Mutations in a minibinder designed against Chromatiales ferritin

A tryptophan marks the binding site on this ferritin, an iron-storage protein from Chromatiales. It sits on a helix, between a hydrophobic patch and a pair of glutamates. All complexes described here are computer models, and the binding outcomes are predicted from them, not measured.

Target sequence: MISTAMADKISDQINREFYSAYLYLALSTEADNANLRGTAAWFLAKYHEESAHGLKMVRYLLDQGAKVTHGAIAAPASQTGSVLAMFERTLEHEQQVTAAIHDIVDQALSEKDHATNIFMHWFVTEQIEEEATVNDILGRLRLFGDRSEGLLMIDNELAAAAKSMEQEEPVA

Starting binder, 76 residues: HRRRRRGALSAARTPEERRQLRAYVRRALAEFERLAAAAASTDGTPEERRRRRRESRRFSEQLVEFLLELRRELSQ

Predicted structure:
């Protein structure tokens, strides 16, 4: 049986995942307003991914017979001013999410909550890939993103990446 | 890979079946730990690291589904 403390901590994480989705939606609209359609599509795909992460945790709590507690979702800290700043904000946010996920794992281990520890492993490995992806994009932006041609090339790469992200199936 | 609601866990169990189930669960938890450690390793190419993470995620999802099904059976 999942503890009340663990269920509350996972509900807080659900809130954080939906805040992530809202942040990425805001970054998508910022990119679209700047006529960077590939970047906008990439962030919109991220919005869908983070929403799916939140729903995955909702399903887990319901499968455990726990109550899902819903908190307020803050307005996203967006309007960054540049594509580089969008991805810097993304990395900073993903690092905070990673830290929160590890805190849940630490509590699951201390409670000997094996199901929660194993369940959260999906998110631990997902965060490794998410941070790696954002770091790769930041590297390319720092090398090439100051010029219109480099930024257009990166925007096209993000469009292709977004299509791959849209084709991935949600976890059943 | 949706499991059947009543697969190996659907019937009342003899003492021997319960011992075998506990042994299976212990082995599955040990395998999870092995796969999780491999997924956290920085060894190998980026592709090899991604493969290990995918394998770990797949096993973990199957194991969680199994544990939740076991809990449902025990609460019936």
């Amino acid at each position: 049986m999942i503890s009340t403390a663990m269920a509350d901590k996972i509900s807080d994480q659900i809130n954080r995942e939906f805040y992530s989705a809202y942040l990425y939606l805001a970054l998508s609209t910022e990119a679209d307003n700047a006529n960077l359609r590939g970047t906008a599509a990439w962030f919109l795909a991220k919005y869908h991914e983070e929403s799916a992460h939140g729903l995955k945790m909702v399903r887990y709590l319901l499968d455990q017979g726990a109550k899902v507690t819903h908190g307020a979702i803050a307005a996203p800290a967006s309007q960054t001013g540049s594509v580089l700043a969008m991805f810097e904000r993304t990395l900073e946010h993903e690092q905070q999410v990673t830290a929160a996920i590890h805190d849940i794992v630490d509590q699951a281990l201390s409670e000997k909550d094996h199901a929660t520890n194993i369940f959260m492993h999906w998110f631990v490995t997902e965060q490794i890939e998410e941070e790696a992806t954002v770091n790769d994009i930041l590297g390319r932006l720092r090398l090439f993103g100051d010029r219109s041609e480099g930024l257009l090339m990166i925007d096209n790469e993000l469009a292709a990446a977004a299509k791959s992200m849209e084709q991935e199936e949600p976890v059943a | 890979h949706r499991r059947r609601r009543r697969g190996a866990l659907s019937a009342a169990r003899t003492p021997e079946e319960r011992r075998q189930l506990r042994a299976y669960v212990r082995r599955a938890l040990a395998e999870f730990e092995r796969l999780a450690a491999a997924a956290a390793s920085t060894d190998g190419t980026p592709e090899e690291r991604r493969r290990r993470r995918r394998e770990s995620r797949r096993f973990s999802e199957q194991l969680v589904e199994f544990l939740l099904e076991l809990r449902r059976e025990l609460s019936q």

In the starting model, binder helix 3 runs from ferritin Glu129, past Trp122, to the patch at Ile118 and Phe119. Binder helix 2 meets ferritin His114, Ile118 and His121. Each mutant is made from, and compared with, the best design so far, called the parent sequence.

(1) L67V is expected to hurt binding. Binder Leu67, on helix 3, only grazes ferritin Ala115 and Ile118, yet the mutant cannot be placed reliably on the target. Valine's shorter reach and lower helix propensity may matter, but such light contacts explain little.

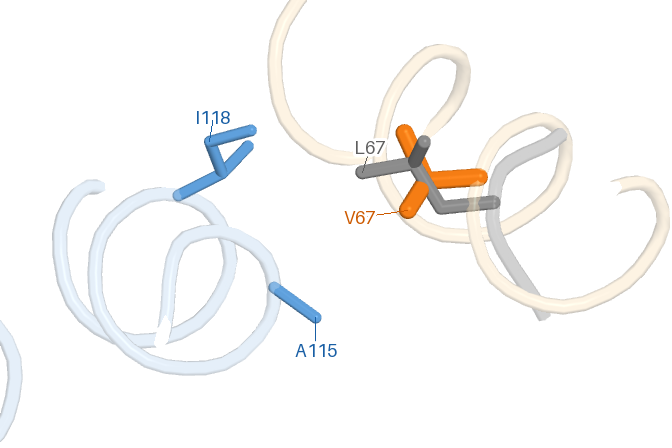
L67V beside ferritin Ala115 and Ile118, with the old side chain in gray, the new one in orange and target residues in blue. In every panel, a dashed line is a polar contact in that particular model; the description keeps to bonds found in a majority of the models.

(2) E33M+R71K is also expected to hurt. On binder helix 2, Glu33 brushes ferritin Asn117, whereas methionine finds no stable partner. On helix 3, lysine preserves Arg71's packing against ferritin Met1 and its hydrogen bond to ferritin Gln64. Binder Arg50 gains contact with ferritin Glu129, while binder Leu29 loses ferritin His114. The effects of the two mutations cannot be separated.

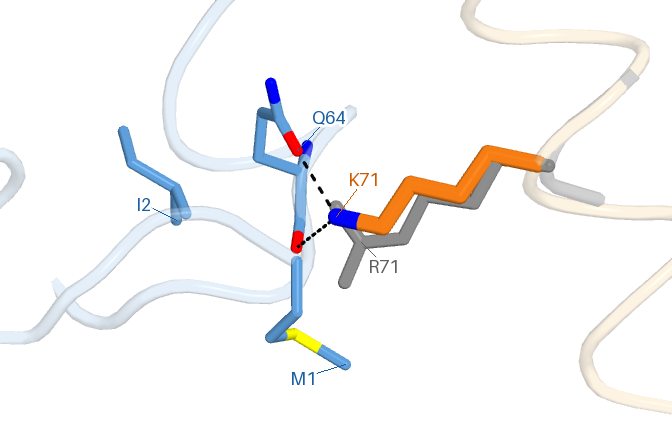
R71K with ferritin Met1, Ile2 and Gln64.

(3) V64L is expected to help greatly. Binder Val64, on helix 3, rests against ferritin Ile118 and Phe119; leucine keeps Phe119 and exchanges Ile118 for Ala115. The longer side chain plausibly fits this hydrophobic patch better, and it also suits a helix. The gain comes although binder Glu61 loses its salt bridge to ferritin Lys56 and its packing on Trp122. Binder Arg57 shifts its salt bridge from ferritin Glu129 to Glu126. This mutant becomes the parent sequence.

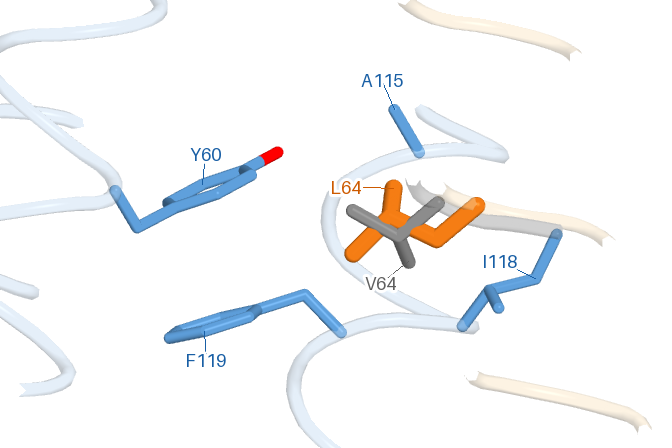
V64L among ferritin Tyr60, Ala115, Ile118 and Phe119.

(4) S56Y+R57H is expected to hurt severely. In the parent sequence, Ser56 on helix 3 packs against ferritin His121 and hydrogen-bonds to it. Binder Arg57 lies along ferritin Trp122, hydrogen-bonds to Thr125 and pairs with Glu126. The mutant has no dependable binding mode. Tyrosine may crowd the interface, and histidine, shorter and mostly neutral, probably cannot sustain the salt bridge.

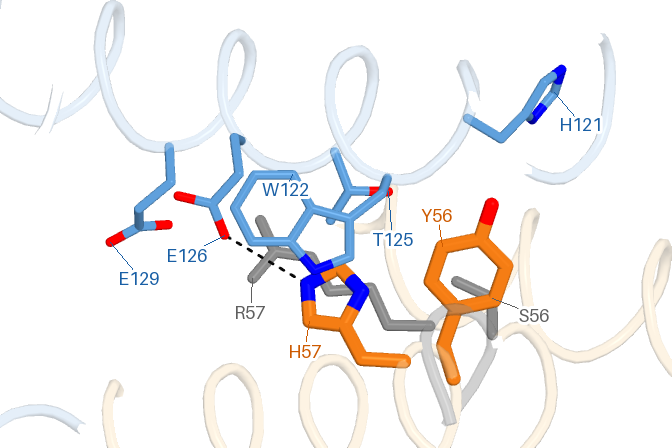
S56Y+R57H with ferritin His121, Trp122, Thr125, Glu126 and Glu129.

(5) For R53K+R57K, the expected harm is large. Binder Arg53, on helix 3, stretches across ferritin Thr125 and Ile128 and forms a salt bridge with Glu129, alongside the bridge from binder Arg57 to ferritin Glu126. The lysines retain the charge, but the modeled placement becomes uncertain. This suggests that arginine's reach or its flat guanidinium group matters at one or both positions.

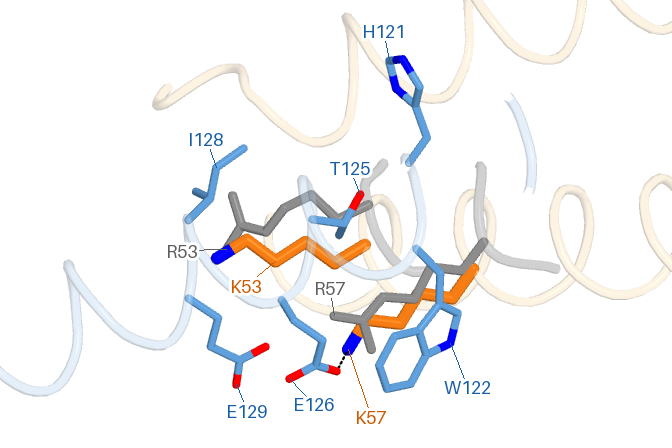
R53K+R57K near ferritin Trp122, Thr125, Glu126, Ile128 and Glu129.

(6) On its own, R53Y is expected to hurt greatly. The binder's new tyrosine still lies against ferritin Thr125 and Glu129, but the Ile128 contact and the Glu129 salt bridge disappear. A neutral ring appears to be a poor substitute for a long, positive side chain on this acidic stretch.

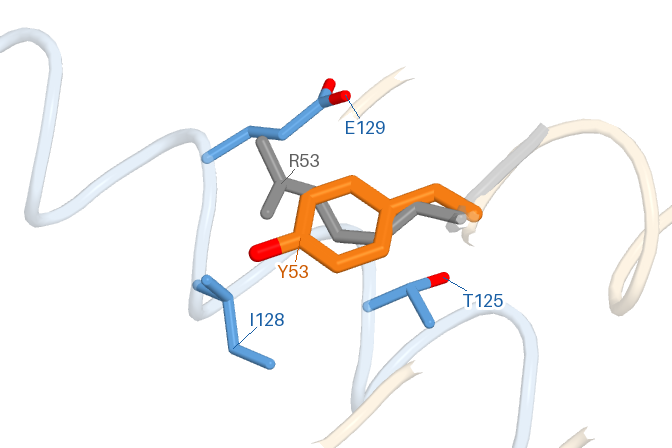
R53Y with ferritin Thr125, Ile128 and Glu129.

(7) Binding is expected to be badly hurt by R57D. Aspartate only skims ferritin Trp122 and Thr125, giving up arginine's hydrogen bond and salt bridge, and its negative charge probably repels ferritin Glu126. Binder Arg53 takes over the bonds to ferritin Thr125 and Glu126 but leaves Ile128, and binder Ser56 stops packing against ferritin His121. The rearrangement evidently does not compensate.

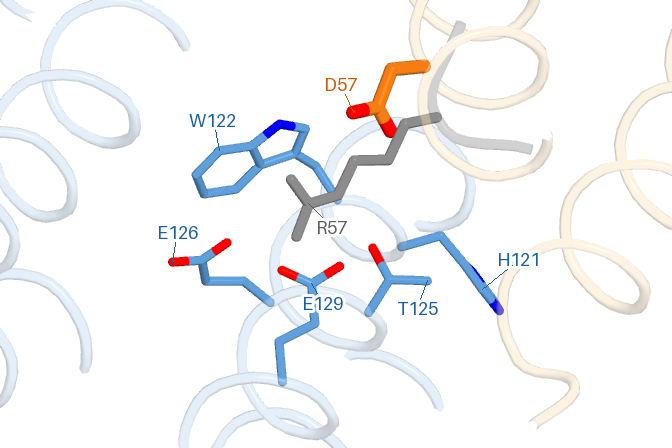
R57D with ferritin His121, Trp122, Thr125, Glu126 and Glu129.

(8) L29E is expected to hurt. Both leucine and glutamate at this position on binder helix 2 lie against ferritin His114, so the contacts do not explain the difference. One possibility is the cost of partly burying a charge where a nonpolar group sits in the parent sequence.

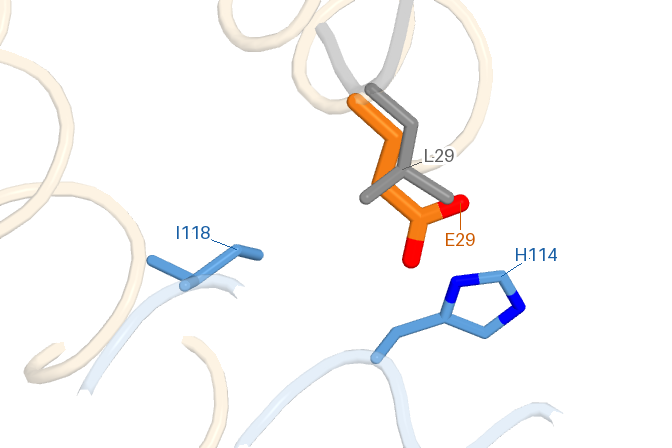
L29E beside ferritin His114 and Ile118.

(9) With S56Q, binding is expected to be hurt substantially. Glutamine loses the binder serine's hydrogen bond and close fit with ferritin His121, making only glancing contact there and with Thr125. Binder Arg53 slips off ferritin Ile128, although binder Leu64 gains ferritin Tyr60. As with the earlier tyrosine, the space may be too tight for a larger residue.

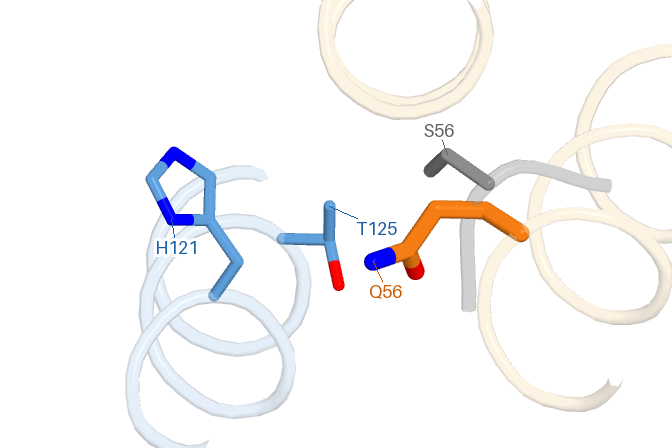
S56Q beside ferritin His121 and Thr125.

(10) F32Q+R53L is expected to hurt severely. Binder Phe32, on helix 2, covers ferritin Ile118 and His121, and glutamine replaces that aromatic surface with a polar one. Leucine cannot reproduce binder Arg53's salt bridge to ferritin Glu129. No trustworthy arrangement of the complex emerges, and either mutation could be responsible.

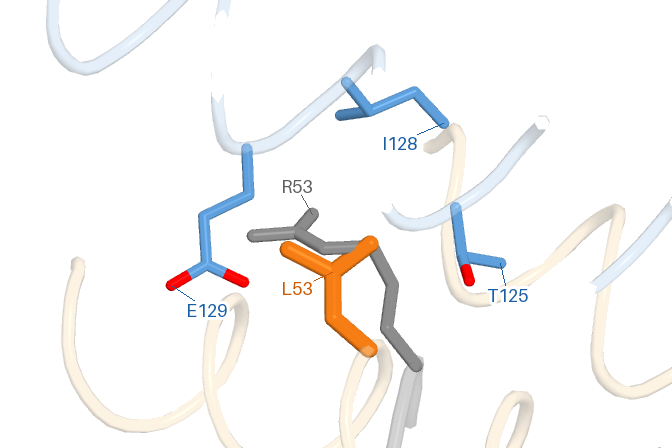
R53L with ferritin Thr125, Ile128 and Glu129.

(11) A36L is expected to do considerable harm. Binder Ala36, on helix 2, lies just within reach of ferritin His121, and with leucine the binder's position on the target is unresolved. Light contact need not mean spare room: the larger side chain may collide with ferritin or disturb the binder's own helix packing.

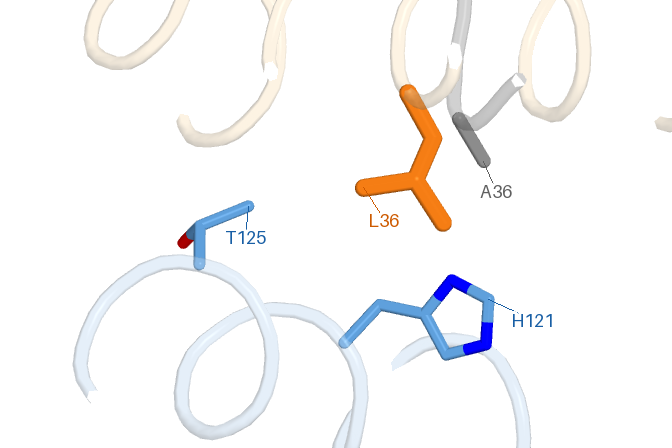
A36L near ferritin His121 and Thr125.

(12) R57S+L63Q is expected to hurt greatly, and the mutant has no reliable modeled fit. Serine is probably too short to replace binder Arg57 along ferritin Trp122 and Thr125, and it has no charge to offer Glu126. Glutamine puts a polar group where Leu63, on binder helix 3, meets ferritin Ile118. Both changes may contribute.

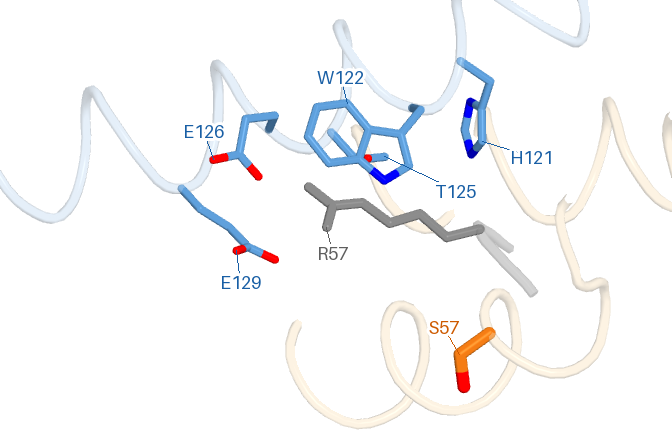
R57S, laid onto the pose of the parent sequence, with ferritin His121, Trp122, Thr125, Glu126 and Glu129.

(13) R57K+R71K is expected to hurt. Binder Lys57 keeps the packing against ferritin Trp122 and Thr125 and the Glu126 salt bridge, but lacks arginine's hydrogen bond to Thr125 and its packing on Glu126. Binder Lys71 retains the hydrogen bond to ferritin Gln64 and also touches Met1. Binder Glu61 regains ferritin Lys56 and Trp122, and binder Leu64 reaches ferritin Tyr60, while binder Ser56 loses its packing against ferritin His121. Lysine seems only a partial substitute at position 57, though R71K may share the cost.

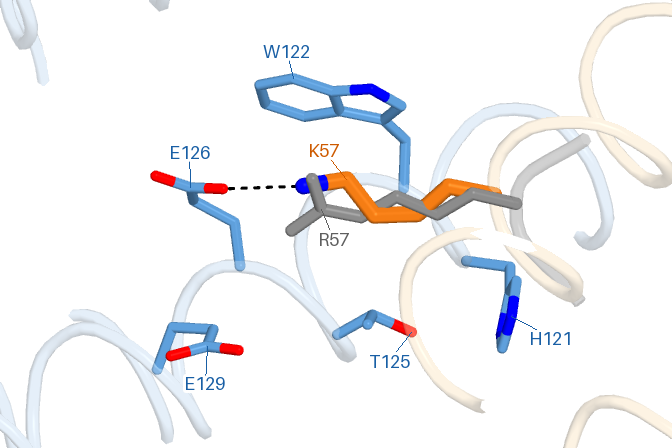
R57K with ferritin His121, Trp122, Thr125, Glu126 and Glu129.

(14) The expected damage from F32S is large. Serine removes the binder ring that covers ferritin Ile118 and His121, and the complex can no longer be modeled with confidence. This single mutation isolates the importance of Phe32, which probably supplies hydrophobic burial and may also support the binder's fold.

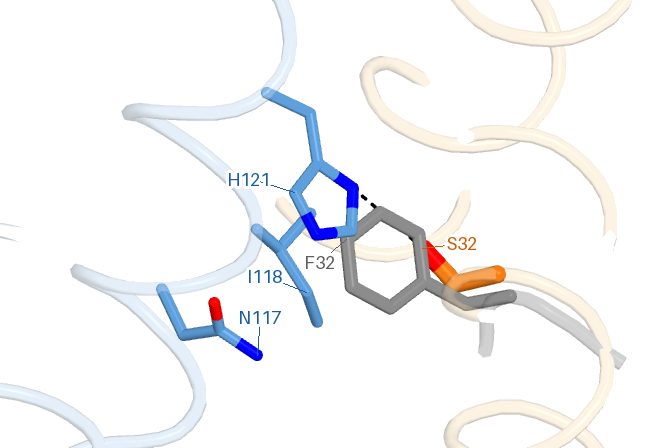
F32S with ferritin Asn117, Ile118 and His121.

(15) S60A+R71E is expected to help. At position 60 of binder helix 3, alanine lies against ferritin His121 just as serine does. Binder Glu71 trades arginine's hydrogen bond to ferritin Gln64 for one to the backbone of ferritin Met1. Alanine may stabilize the helix, and glutamate may suit the target's amino terminus, but neither is tested alone. Both mutations are carried forward.

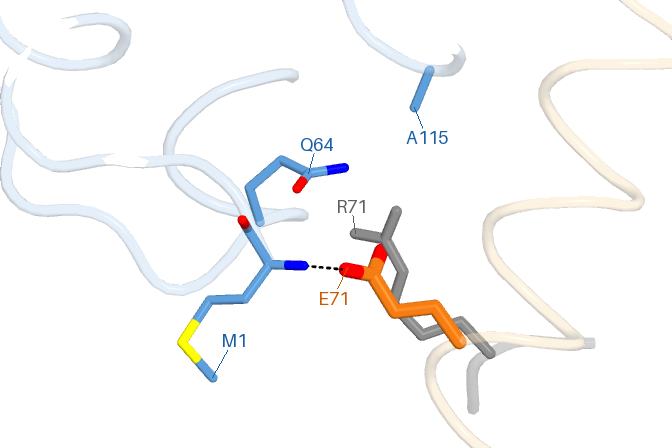
R71E with ferritin Met1, Gln64 and Ala115.

The best design overall is V64L+S60A+R71E. It is predicted to bind far better than the starting binder, and its interface is modeled with confidence.

Final binder: HRRRRRGALSAARTPEERRQLRAYVRRALAEFERLAAAAASTDGTPEERRRRRRESRRFAEQLLEFLLELERELSQ

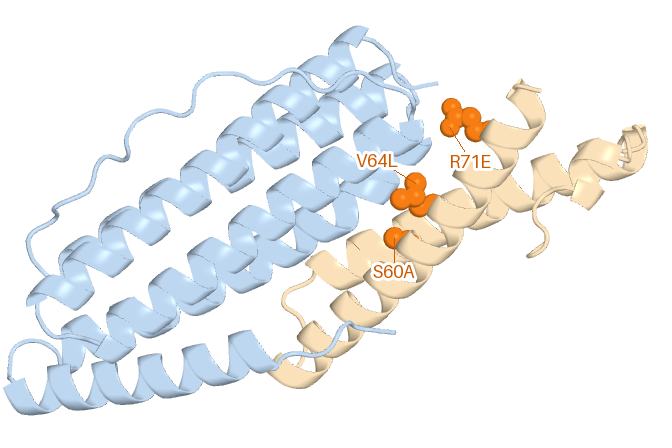
The whole final complex, with ferritin in pale blue, the binder in pale orange and the V64L+S60A+R71E side chains as orange spheres.

The predictions favor a binder that covers ferritin's hydrophobic patch with nonpolar side chains and meets its glutamates with arginines. Binder Phe32 and Leu63 cover ferritin Ile118, and leucine is strongly preferred to valine at binder position 64, against ferritin Ala115 and Phe119. Leucine is also favored at binder positions 29 and 67. Binder Arg53 and Arg57 pair with ferritin Glu129 and Glu126 while packing along the helix that bears Trp122. Around ferritin His121, the models favor small binder residues: Ala36, a hydrogen-bonding Ser56, and Ala60. The last is supported only together with binder Glu71, which reaches the backbone of ferritin Met1.

The predictions argue against added bulk at binder positions 36 and 56, loss of the ring at 32, a negative charge at 29 or 57, and valine at 67. Every mutant that replaces binder Arg53 or Arg57 is expected to hurt, including the paired mutations in which lysine keeps the charge.